# Pairing a minibinder with the strands of a chitin-binding domain protein

A site made largely of β-strands poses a double chemical problem: its exposed backbone needs hydrogen-bond partners in the proper register, and the side chains alongside present a mixture of polar and nonpolar surface. The target here is a chitin-binding type-3 domain-containing protein from Actinomycetes, possibly a single domain of it, and the binder is a 69-residue minibinder.

Target sequence: MYFTATGLPEGATATFTPLSVESGESSRLTIATSATTPEGTYTITVTGTGTDTSHTATYTLTVTSGSPGGCGDLPAWEAARAYVPNDEVSHNGHKWKSTWYSTGAEPGHPNSWAVWQDLGAC

Starting design: SDDDRVTIFIDLAEVEDENGDLYLDPTRVTAEADGEPVPLKVLRRTPDSMVVKVVASNGRVVTLEPDLN

Computed backbone of the complex, before any changes:
């Protein structure tokens, strides 16, 4: 089975490793984007062509220069800022939710376990 | 010359469903940023599709939606 890909933006690449496989084997498609990849939404069509048949798989690639998921919309934790329950901040690559009043309690510090809830890496 | 590259890996294999019909499995997706594995955030999962969001450390967002049609 031979693989091809179409629909990639300029500045992005598609590489098949290997380019062809026998039936029941797999190939890895690598789609690489860079800082020069134009922002937008792109339809990537992957075609596997065999001796008797061909198959397609379609992917929608969206490239934006935007905030990370849950972290980019949150203010960074500040030591001098007073926090109240339900305030949310980012700190050290994690999203944190305040569970009690605090000032100067660093999220993730052992002494701050009771006032911050870790909502996960972002 | 630092690269803000996000790399998406898709394992492509011809598979056979229970009816003997052949297709490409679109759902085996992983991602790396600058050579480091990054987690995929699964936004939606159905038997035939999965929408994932990949966030690079520099704030670049790449979303890949497999489509079986």
């Amino acid at each position: 089975m031979y693989f091809t890909a179409t629909g990639l933006p300029e500045g992005a690449t598609a590489t098949f490793t290997p380019l062809s496989v026998e039936s029941g084997e797999s190939s890895r498609l690598t789609i690489a984007t860079s800082a020069t990849t134009p922002e937008g939404t792109y339809t990537i069509t992957v075609t596997g062509t065999g001796t008797d048949t061909s198959h397609t798989a379609t992917y929608t690639l969206t490239v934006t220069s935007g905030s990370p998921g849950g972290c980019g919309d949150l203010p960074a934790w500040e030591a001098a800022r007073a926090y109240v329950p339900n305030d949310e901040v980012s700190h050290n690559g994690h999203k944190w939710k305040s569970t009690w009043y605090s000032t100067g309690a660093e999220p993730g510090h052992p002494n701050s376990w009771a006032v911050w809830q870790d909502l996960g890496a972002c | 010359s630092d690269d803000d590259r996000v790399t998406i890996f898709i394992d492509l294999a011809e598979v056979e469903d229970e009816n003997g019909d052949l297709y490409l499995d679109p759902t085996r997706v992983t991602a790396e940023a600058d050579g480091e594995p990054v987690p995929l955030k699964v936004l939606r999962r159905t038997p035939d599709s999965m929408v994932v969001k990949v966030v690079a450390s520099n704030g670049r967002v790449v979303t890949l939606e497999p489509d079986l049609n």

All structures and binding outcomes are computed predictions, untested by experiment.

In the starting model, binder strand 1 pairs with target residues Ser27 to Thr33, strand 5 pairs with target Thr58 to Gly66, and strand 2 rests against target Phe3, His55 and Tyr59. Each round makes substitutions in the incumbent, the best design so far, and these carry forward only if predicted binding improves.

## 1. L12K, Y23S, R60S, V61S

With L12K, Y23S, R60S and V61S, predicted binding is reduced. The variant cannot be placed reliably, so its contacts are unknown. In the incumbent, binder Leu12 sits among target Phe3, Phe16, Leu29 and Val46, and a charged lysine in those nonpolar surroundings is one plausible cost.

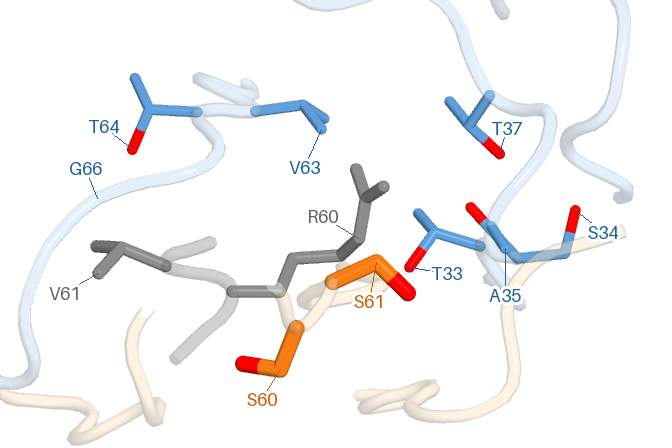
R60S and V61S are overlaid on the earlier pose near target Ala35 and Thr64, with old side chains gray, new ones orange and target residues blue. These views use one predicted model apiece and draw its polar contacts as dashes; the text goes by what most predictions agree on, which may be fewer bonds.

## 2. V61L, T63H

V61L and T63H reduce predicted binding. The original residues pair through their backbones with target Thr64 and Thr62. Both are β-branched, so replacing them may weaken the strand, but no dependable pose emerges to check this.

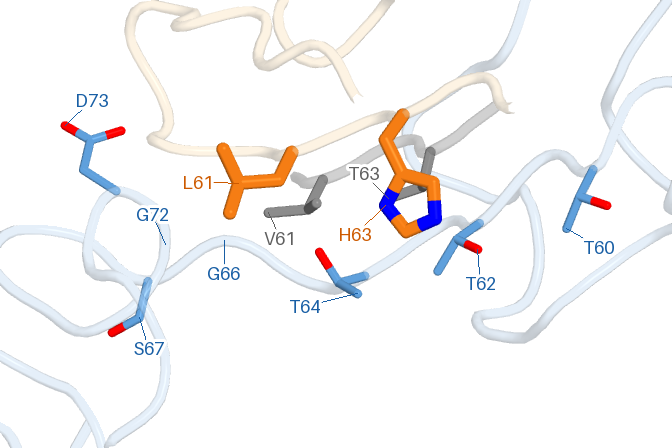
V61L and T63H appear beside target Thr62 and Thr64.

## 3. D11N, L22I, E65D

D11N, L22I and E65D leave predicted binding reduced, and the pose uncertain. Asparagine lacks the charge that binder Asp11 uses in a salt bridge to target Arg28. The other substitutions affect residues contacting target His55 and Thr60, and the cause remains unresolved.

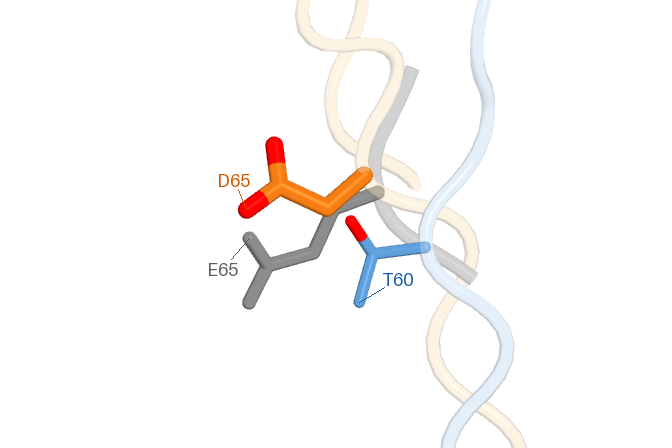
E65D is shown with target Thr60.

## 4. D11E, E65R, D67P

After D11E, E65R and D67P, predicted binding is reduced. The original residues supply the salt bridge to target Arg28 and backbone bonds to target Thr60 and Thr58. Without a trustworthy model of the new complex, contacts cannot explain the decline.

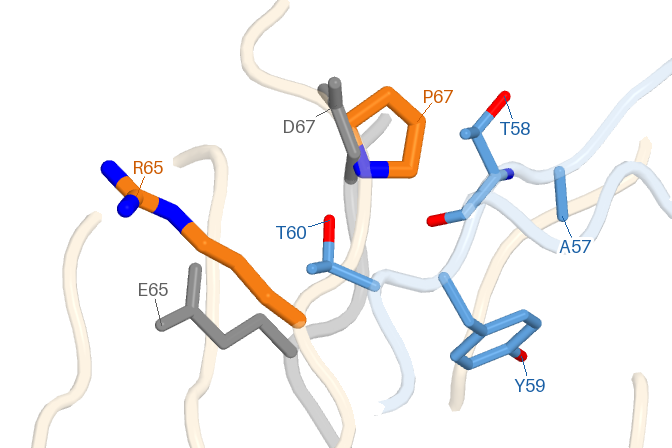
E65R and D67P are overlaid on the earlier pose along target Ala57 to Thr60.

## 5. A13R, E14L

A13R and E14L improve predicted binding, and this variant becomes the incumbent. Binder Glu14 hydrogen-bonds to target His55, whereas Leu14 lies against target Met1, Val21 and Ser23 and makes backbone bonds to Gly24 and Glu25. Binder position 13 moves from target Ser26 to Gly24, and binder Leu24 leaves target Ala57. Longer strand pairing with added nonpolar cover probably underlies the joint gain.

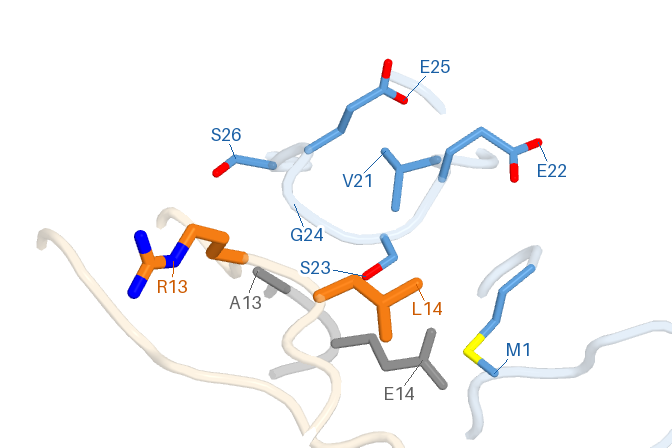
A13R and E14L are drawn with target Met1 and Val21 to Ser26.

## 6. D4E, I10K, L12Q, L24Y

With D4E, I10K, L12Q and L24Y, predicted binding is greatly reduced, and no reliable pose results. In the incumbent, binder Ile10 and Leu12 cover target Leu29, while binder Leu24 meets target Phe3. Adding charge, polarity and bulk together probably disrupts this hydrophobic cluster.

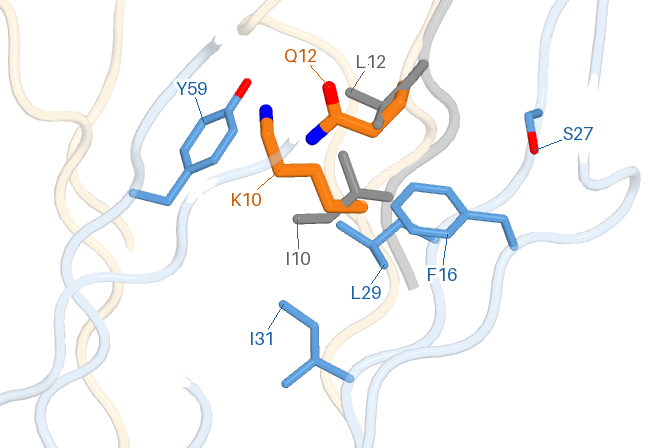
I10K and L12Q are overlaid on the earlier pose near target Phe16, Leu29 and Tyr59.

## 7. K41E, P66M, D67P

K41E, P66M and D67P greatly improve predicted binding, and all three carry forward. Binder Pro66 only grazes the target, but the longer, flexible Met66 settles against target Tyr59. Binder Pro67 contacts the same tyrosine, giving up the backbone bond to target Thr58. Binder position 41 makes no steady contact either way.

Nonpolar cover for the tyrosine is a likely benefit. Since D67P also appears in round 4, it does not guarantee a gain.

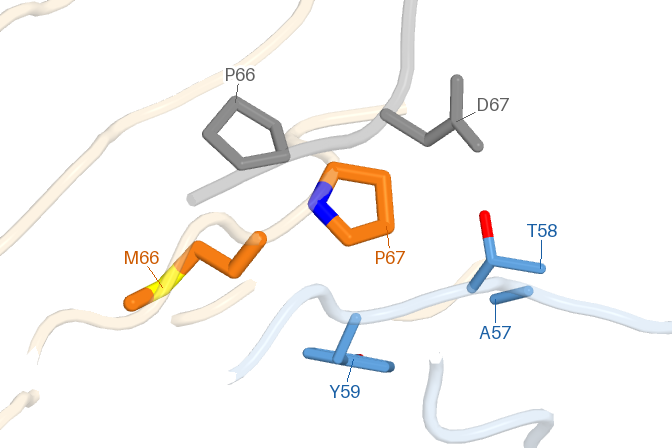
P66M and D67P are shown by target Thr58 and Tyr59, with the old binder overlaid on the new pose.

## 8. R5G, I8K

Following R5G and I8K, predicted binding is sharply reduced. The pose shifts: backbone bonds to target Thr33 and Ile31 pass from binder Val6 and Ile8 to Thr7 and Phe9. Binder Lys8 now contacts target Ala32, and binder Gly5 loses the packing against target Ser34. Strand 1 apparently slips by one residue, perhaps because this avoids burying the lysine.

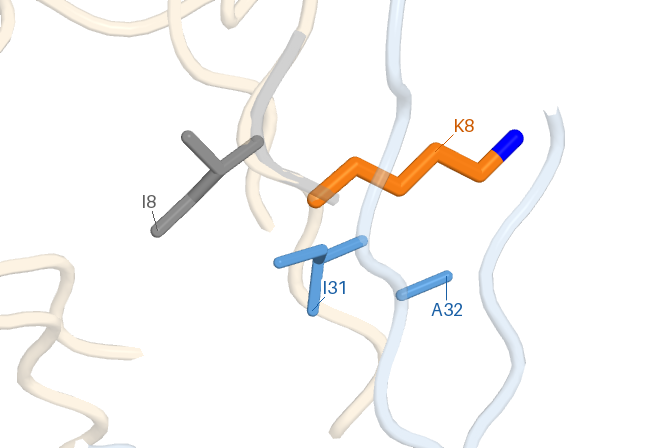
I8K appears with target Ile31 and Ala32.

## 9. V6I, T7V, L22Y

V6I, T7V and L22Y leave predicted binding essentially unchanged, so the incumbent stays. Each binder position keeps its target partners: Thr33 for position 6, Ala32 for 7, and Met1 and His55 for 22. Binder Arg60 loses contact with target Val63 at no evident net cost.

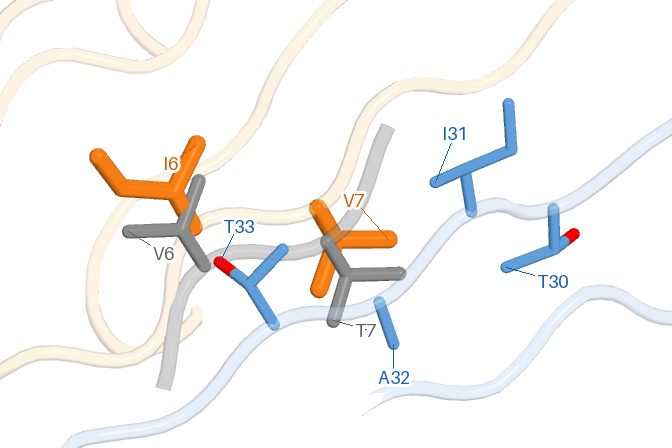
V6I and T7V lie alongside target Thr30 to Thr33.

## 10. R5T, V6A, V55P, P67T

Together, R5T, V6A, V55P and P67T reduce predicted binding. Binder Thr67 restores backbone pairing with target Thr58 but surrenders the packing against target Tyr59, possibly a poor exchange. Binder Thr5 only brushes target Ser34, while binder Ala6 keeps its backbone bonds. Binder Pro55 has no steady target contact but could distort strand 4.

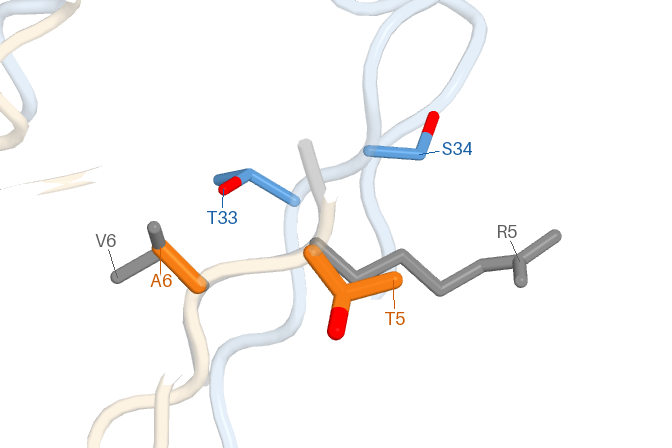
R5T and V6A are shown by target Thr33 and Ser34, with the old binder overlaid on the new pose.

## 11. D2P, D3Y, F9T, L22Y

With D2P, D3Y, F9T and L22Y, predicted binding is improved, and all four enter the incumbent. Binder Thr9 retains target Arg28 but loses Thr30, binder Tyr22 keeps the leucine's partners, and binder positions 2 and 3 make no lasting contact. Some packing elsewhere disappears, so the contacts do not explain the gain.

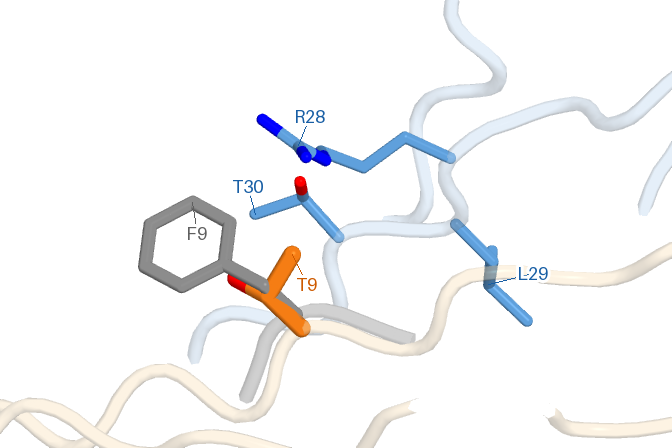
F9T is drawn with target Arg28 to Thr30.

## 12. D4S, D11E, L24G, R60K

D4S, D11E, L24G and R60K result in reduced predicted binding. Binder Gly24 cannot reach target Phe3, binder Tyr22 leaves target His55, and the salt bridge disappears. Binder position 60 trades target Thr37 and Val63 for Thr33 and Ser34. New hydrogen bonds, including one from binder Ser4 to target Ala35, seem insufficient to offset the lost packing.

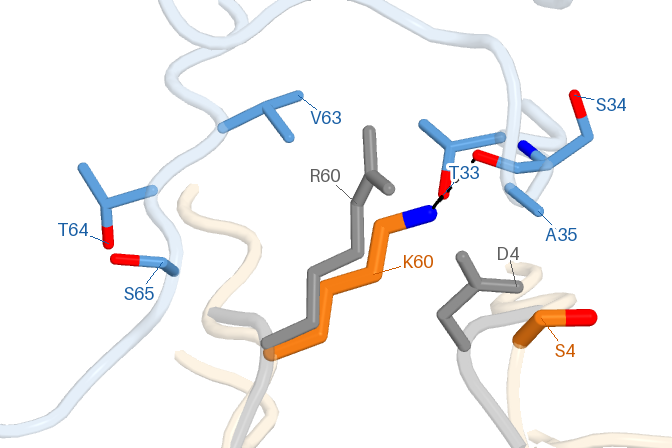
D4S and R60K are shown by target Thr33 to Ala35 and Val63, with the old binder overlaid on the new pose.

## 13. I10Q, L24F, E65D, P67G

I10Q, L24F, E65D and P67G greatly reduce predicted binding. Yet binder Phe24 reaches further across the target, to Val46, His55 and Ala57, and binder Gln10 hydrogen-bonds to target Tyr59. Possible costs are a polar amide against target Leu29, the loss of binder Pro67 from target Tyr59, and the withdrawal of binder Leu14 from target Val21 and Ser23. Added contacts need not make a better interface.

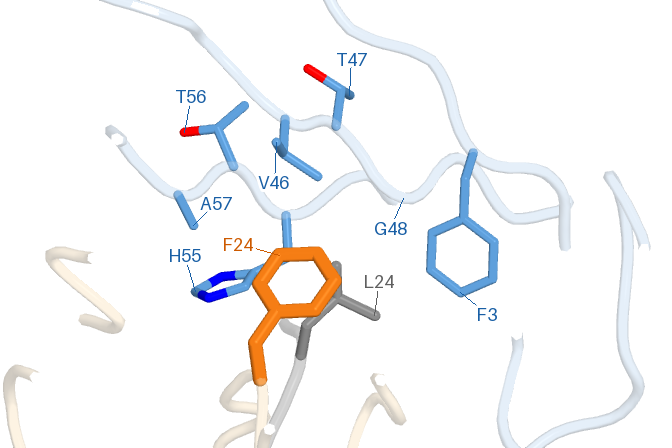
L24F appears among target Phe3, Val46, His55 and Ala57.

## 14. T7V, E16R, L40V

After T7V, E16R and L40V, predicted binding is about unchanged, and none is kept. Binder Val7 gains packing against target Ala32, binder position 16 still only skims target Ser23, and binder position 40 remains without steady contact. These positions appear peripheral.

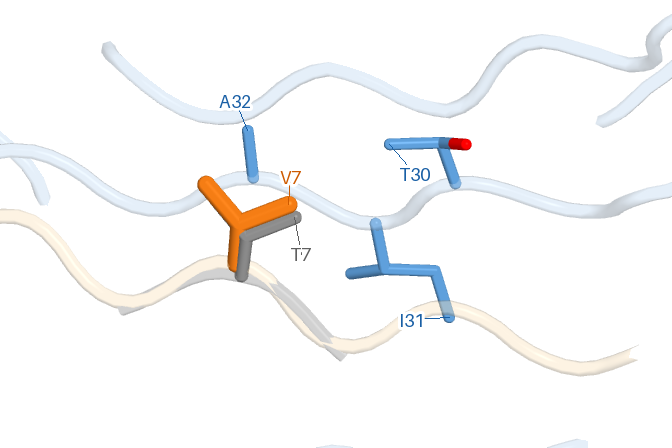
T7V is shown beside target Thr30 to Ala32.

## 15. R5Y, I8T, E65R, M66E

R5Y, I8T, E65R and M66E bring a large reduction in predicted binding. Binder Thr8 keeps its backbone pairing with target Ile31, but binder Leu64 loses contact with that residue. Binder Glu66 puts a charge against target Tyr59, which binder Pro67 leaves, and backbone bonds to target Thr60 and Thr64 disappear. Polarity at two nonpolar sites may loosen strand 5, outweighing the new contact of binder Tyr5 with target Ser34.

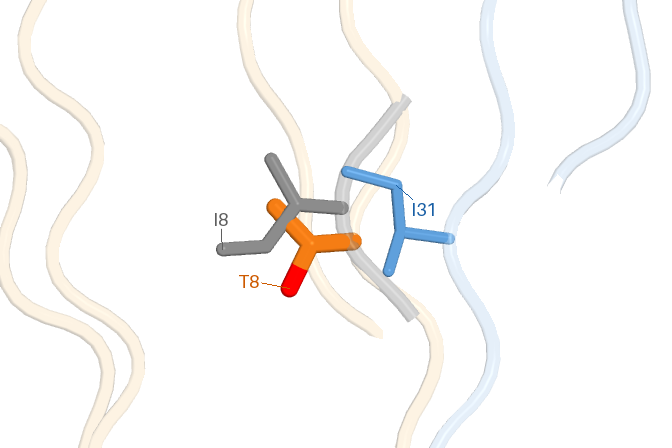
I8T is shown by target Ile31, with the old binder overlaid on the new pose.

## 16. I8V, L12Q, R28Q, L64Y

With I8V, L12Q, R28Q and L64Y, predicted binding is strongly reduced. Binder Val8 and Tyr64 preserve existing contacts, and binder Gln28 removes a positive charge near the target's own Arg28. Binder Gln12 exchanges packing against target Leu29 for a hydrogen bond to target Tyr59. That exchange is a plausible cause, consistent with rounds 1 and 6, though never isolated.

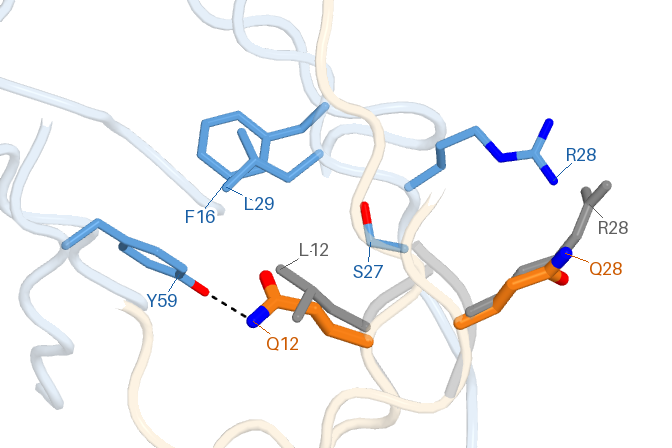
L12Q and R28Q are drawn with target Phe16, Arg28, Leu29 and Tyr59.

## 17. L14S, T63H

L14S and T63H greatly reduce predicted binding. Both positions keep their backbone bonds, but the small, polar binder Ser14 no longer covers target Met1, Val21 and Ser23. This suggests that the leucine side chain matters, although T63H, also present in round 2, may contribute.

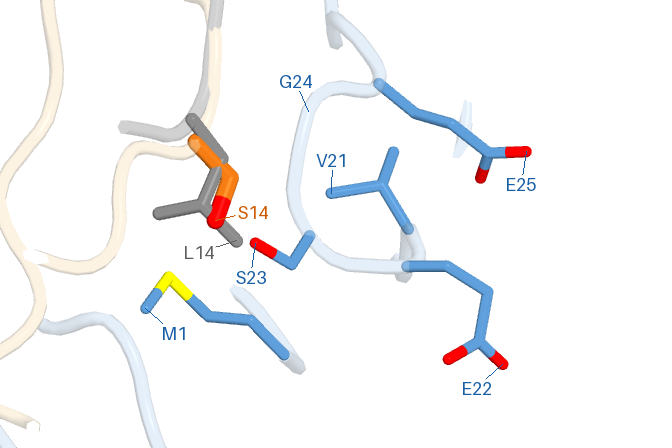
L14S appears with target Met1 and Val21 to Glu25.

## 18. D11E, E65R

With D11E and E65R, predicted binding is effectively unchanged, and the incumbent remains. Binder Glu11 rests against target Ser26 in place of the salt bridge, and binder Arg65 maintains backbone pairing with target Thr60. Neither the bridge nor the negative charge at binder position 65 seems essential in this design.

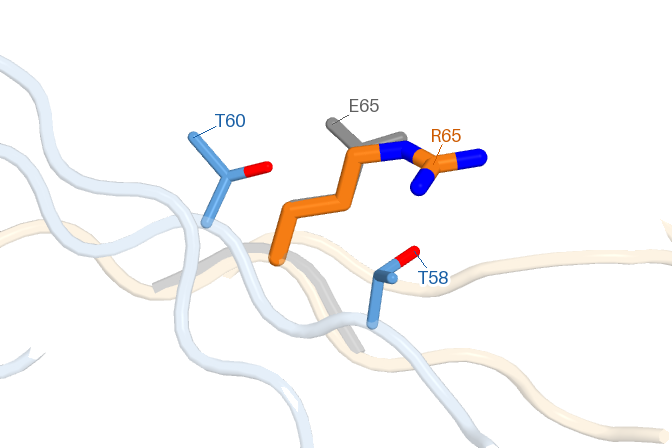
E65R is shown near target Thr58 and Thr60.

## 19. Y3D, Y22L, R60K, M66L

Y3D, Y22L, R60K and M66L leave predicted binding reduced. As in round 12, binder Lys60 moves to target Thr33 and Ser34, giving up Thr37 and Val63. Binder Leu22 replaces packing against target His55 with a hydrogen bond from its backbone. Either shift could matter, while binder Leu66 still meets target Tyr59 and binder Asp3 has no steady partner.

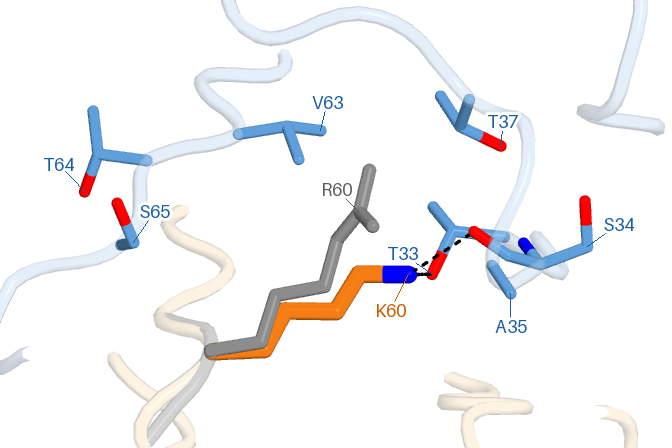
R60K is drawn with target Thr33, Ser34, Thr37 and Val63.

## The final design and what the target favors

The best design overall comes from round 11 and carries D2P, D3Y, F9T, A13R, E14L, L22Y, K41E, P66M and D67P. Its predicted binding is greatly improved over the start, and its interface is modelled with confidence.

Final sequence: SPYDRVTITIDLRLVEDENGDYYLDPTRVTAEADGEPVPLEVLRRTPDSMVVKVVASNGRVVTLEMPLN

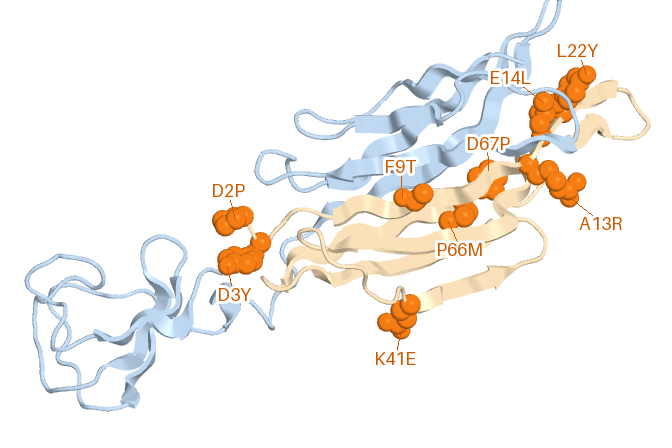
The final complex shows the target in pale blue and the binder in pale orange, with side chains that differ from the start as orange spheres.

The predictions favor two paired binder strands: positions 6 to 14 along target Thr33 to Gly24, and positions 59 to 65 along target Gly66 to Thr60. Because substitutions come in groups, individual side-chain preferences are inferences. Binder strand 1 appears to need aliphatic residues at alternating positions, namely Ile8, Ile10, Leu12 and Leu14. On binder strand 5, the favored arrangement has nonpolar Met66 and Pro67 against target Tyr59, Leu64 against target Ile31 and Leu61, and Arg60 reaching target Thr37 and Val63. Binder Leu24 offers a medium-sized nonpolar partner for target Phe3.

Binder positions 7, 16 and 40 tolerate the substitutions tried, as do 11 and 65 in one setting. The predictions argue against polar or charged side chains at binder positions 8, 10, 12, 14 and 66, glycine or aromatic rings at 24, lysine or serine at 60, and histidine at 63. Above all, they favor keeping nonpolar packing beside the paired backbones over trading it for extra hydrogen bonds.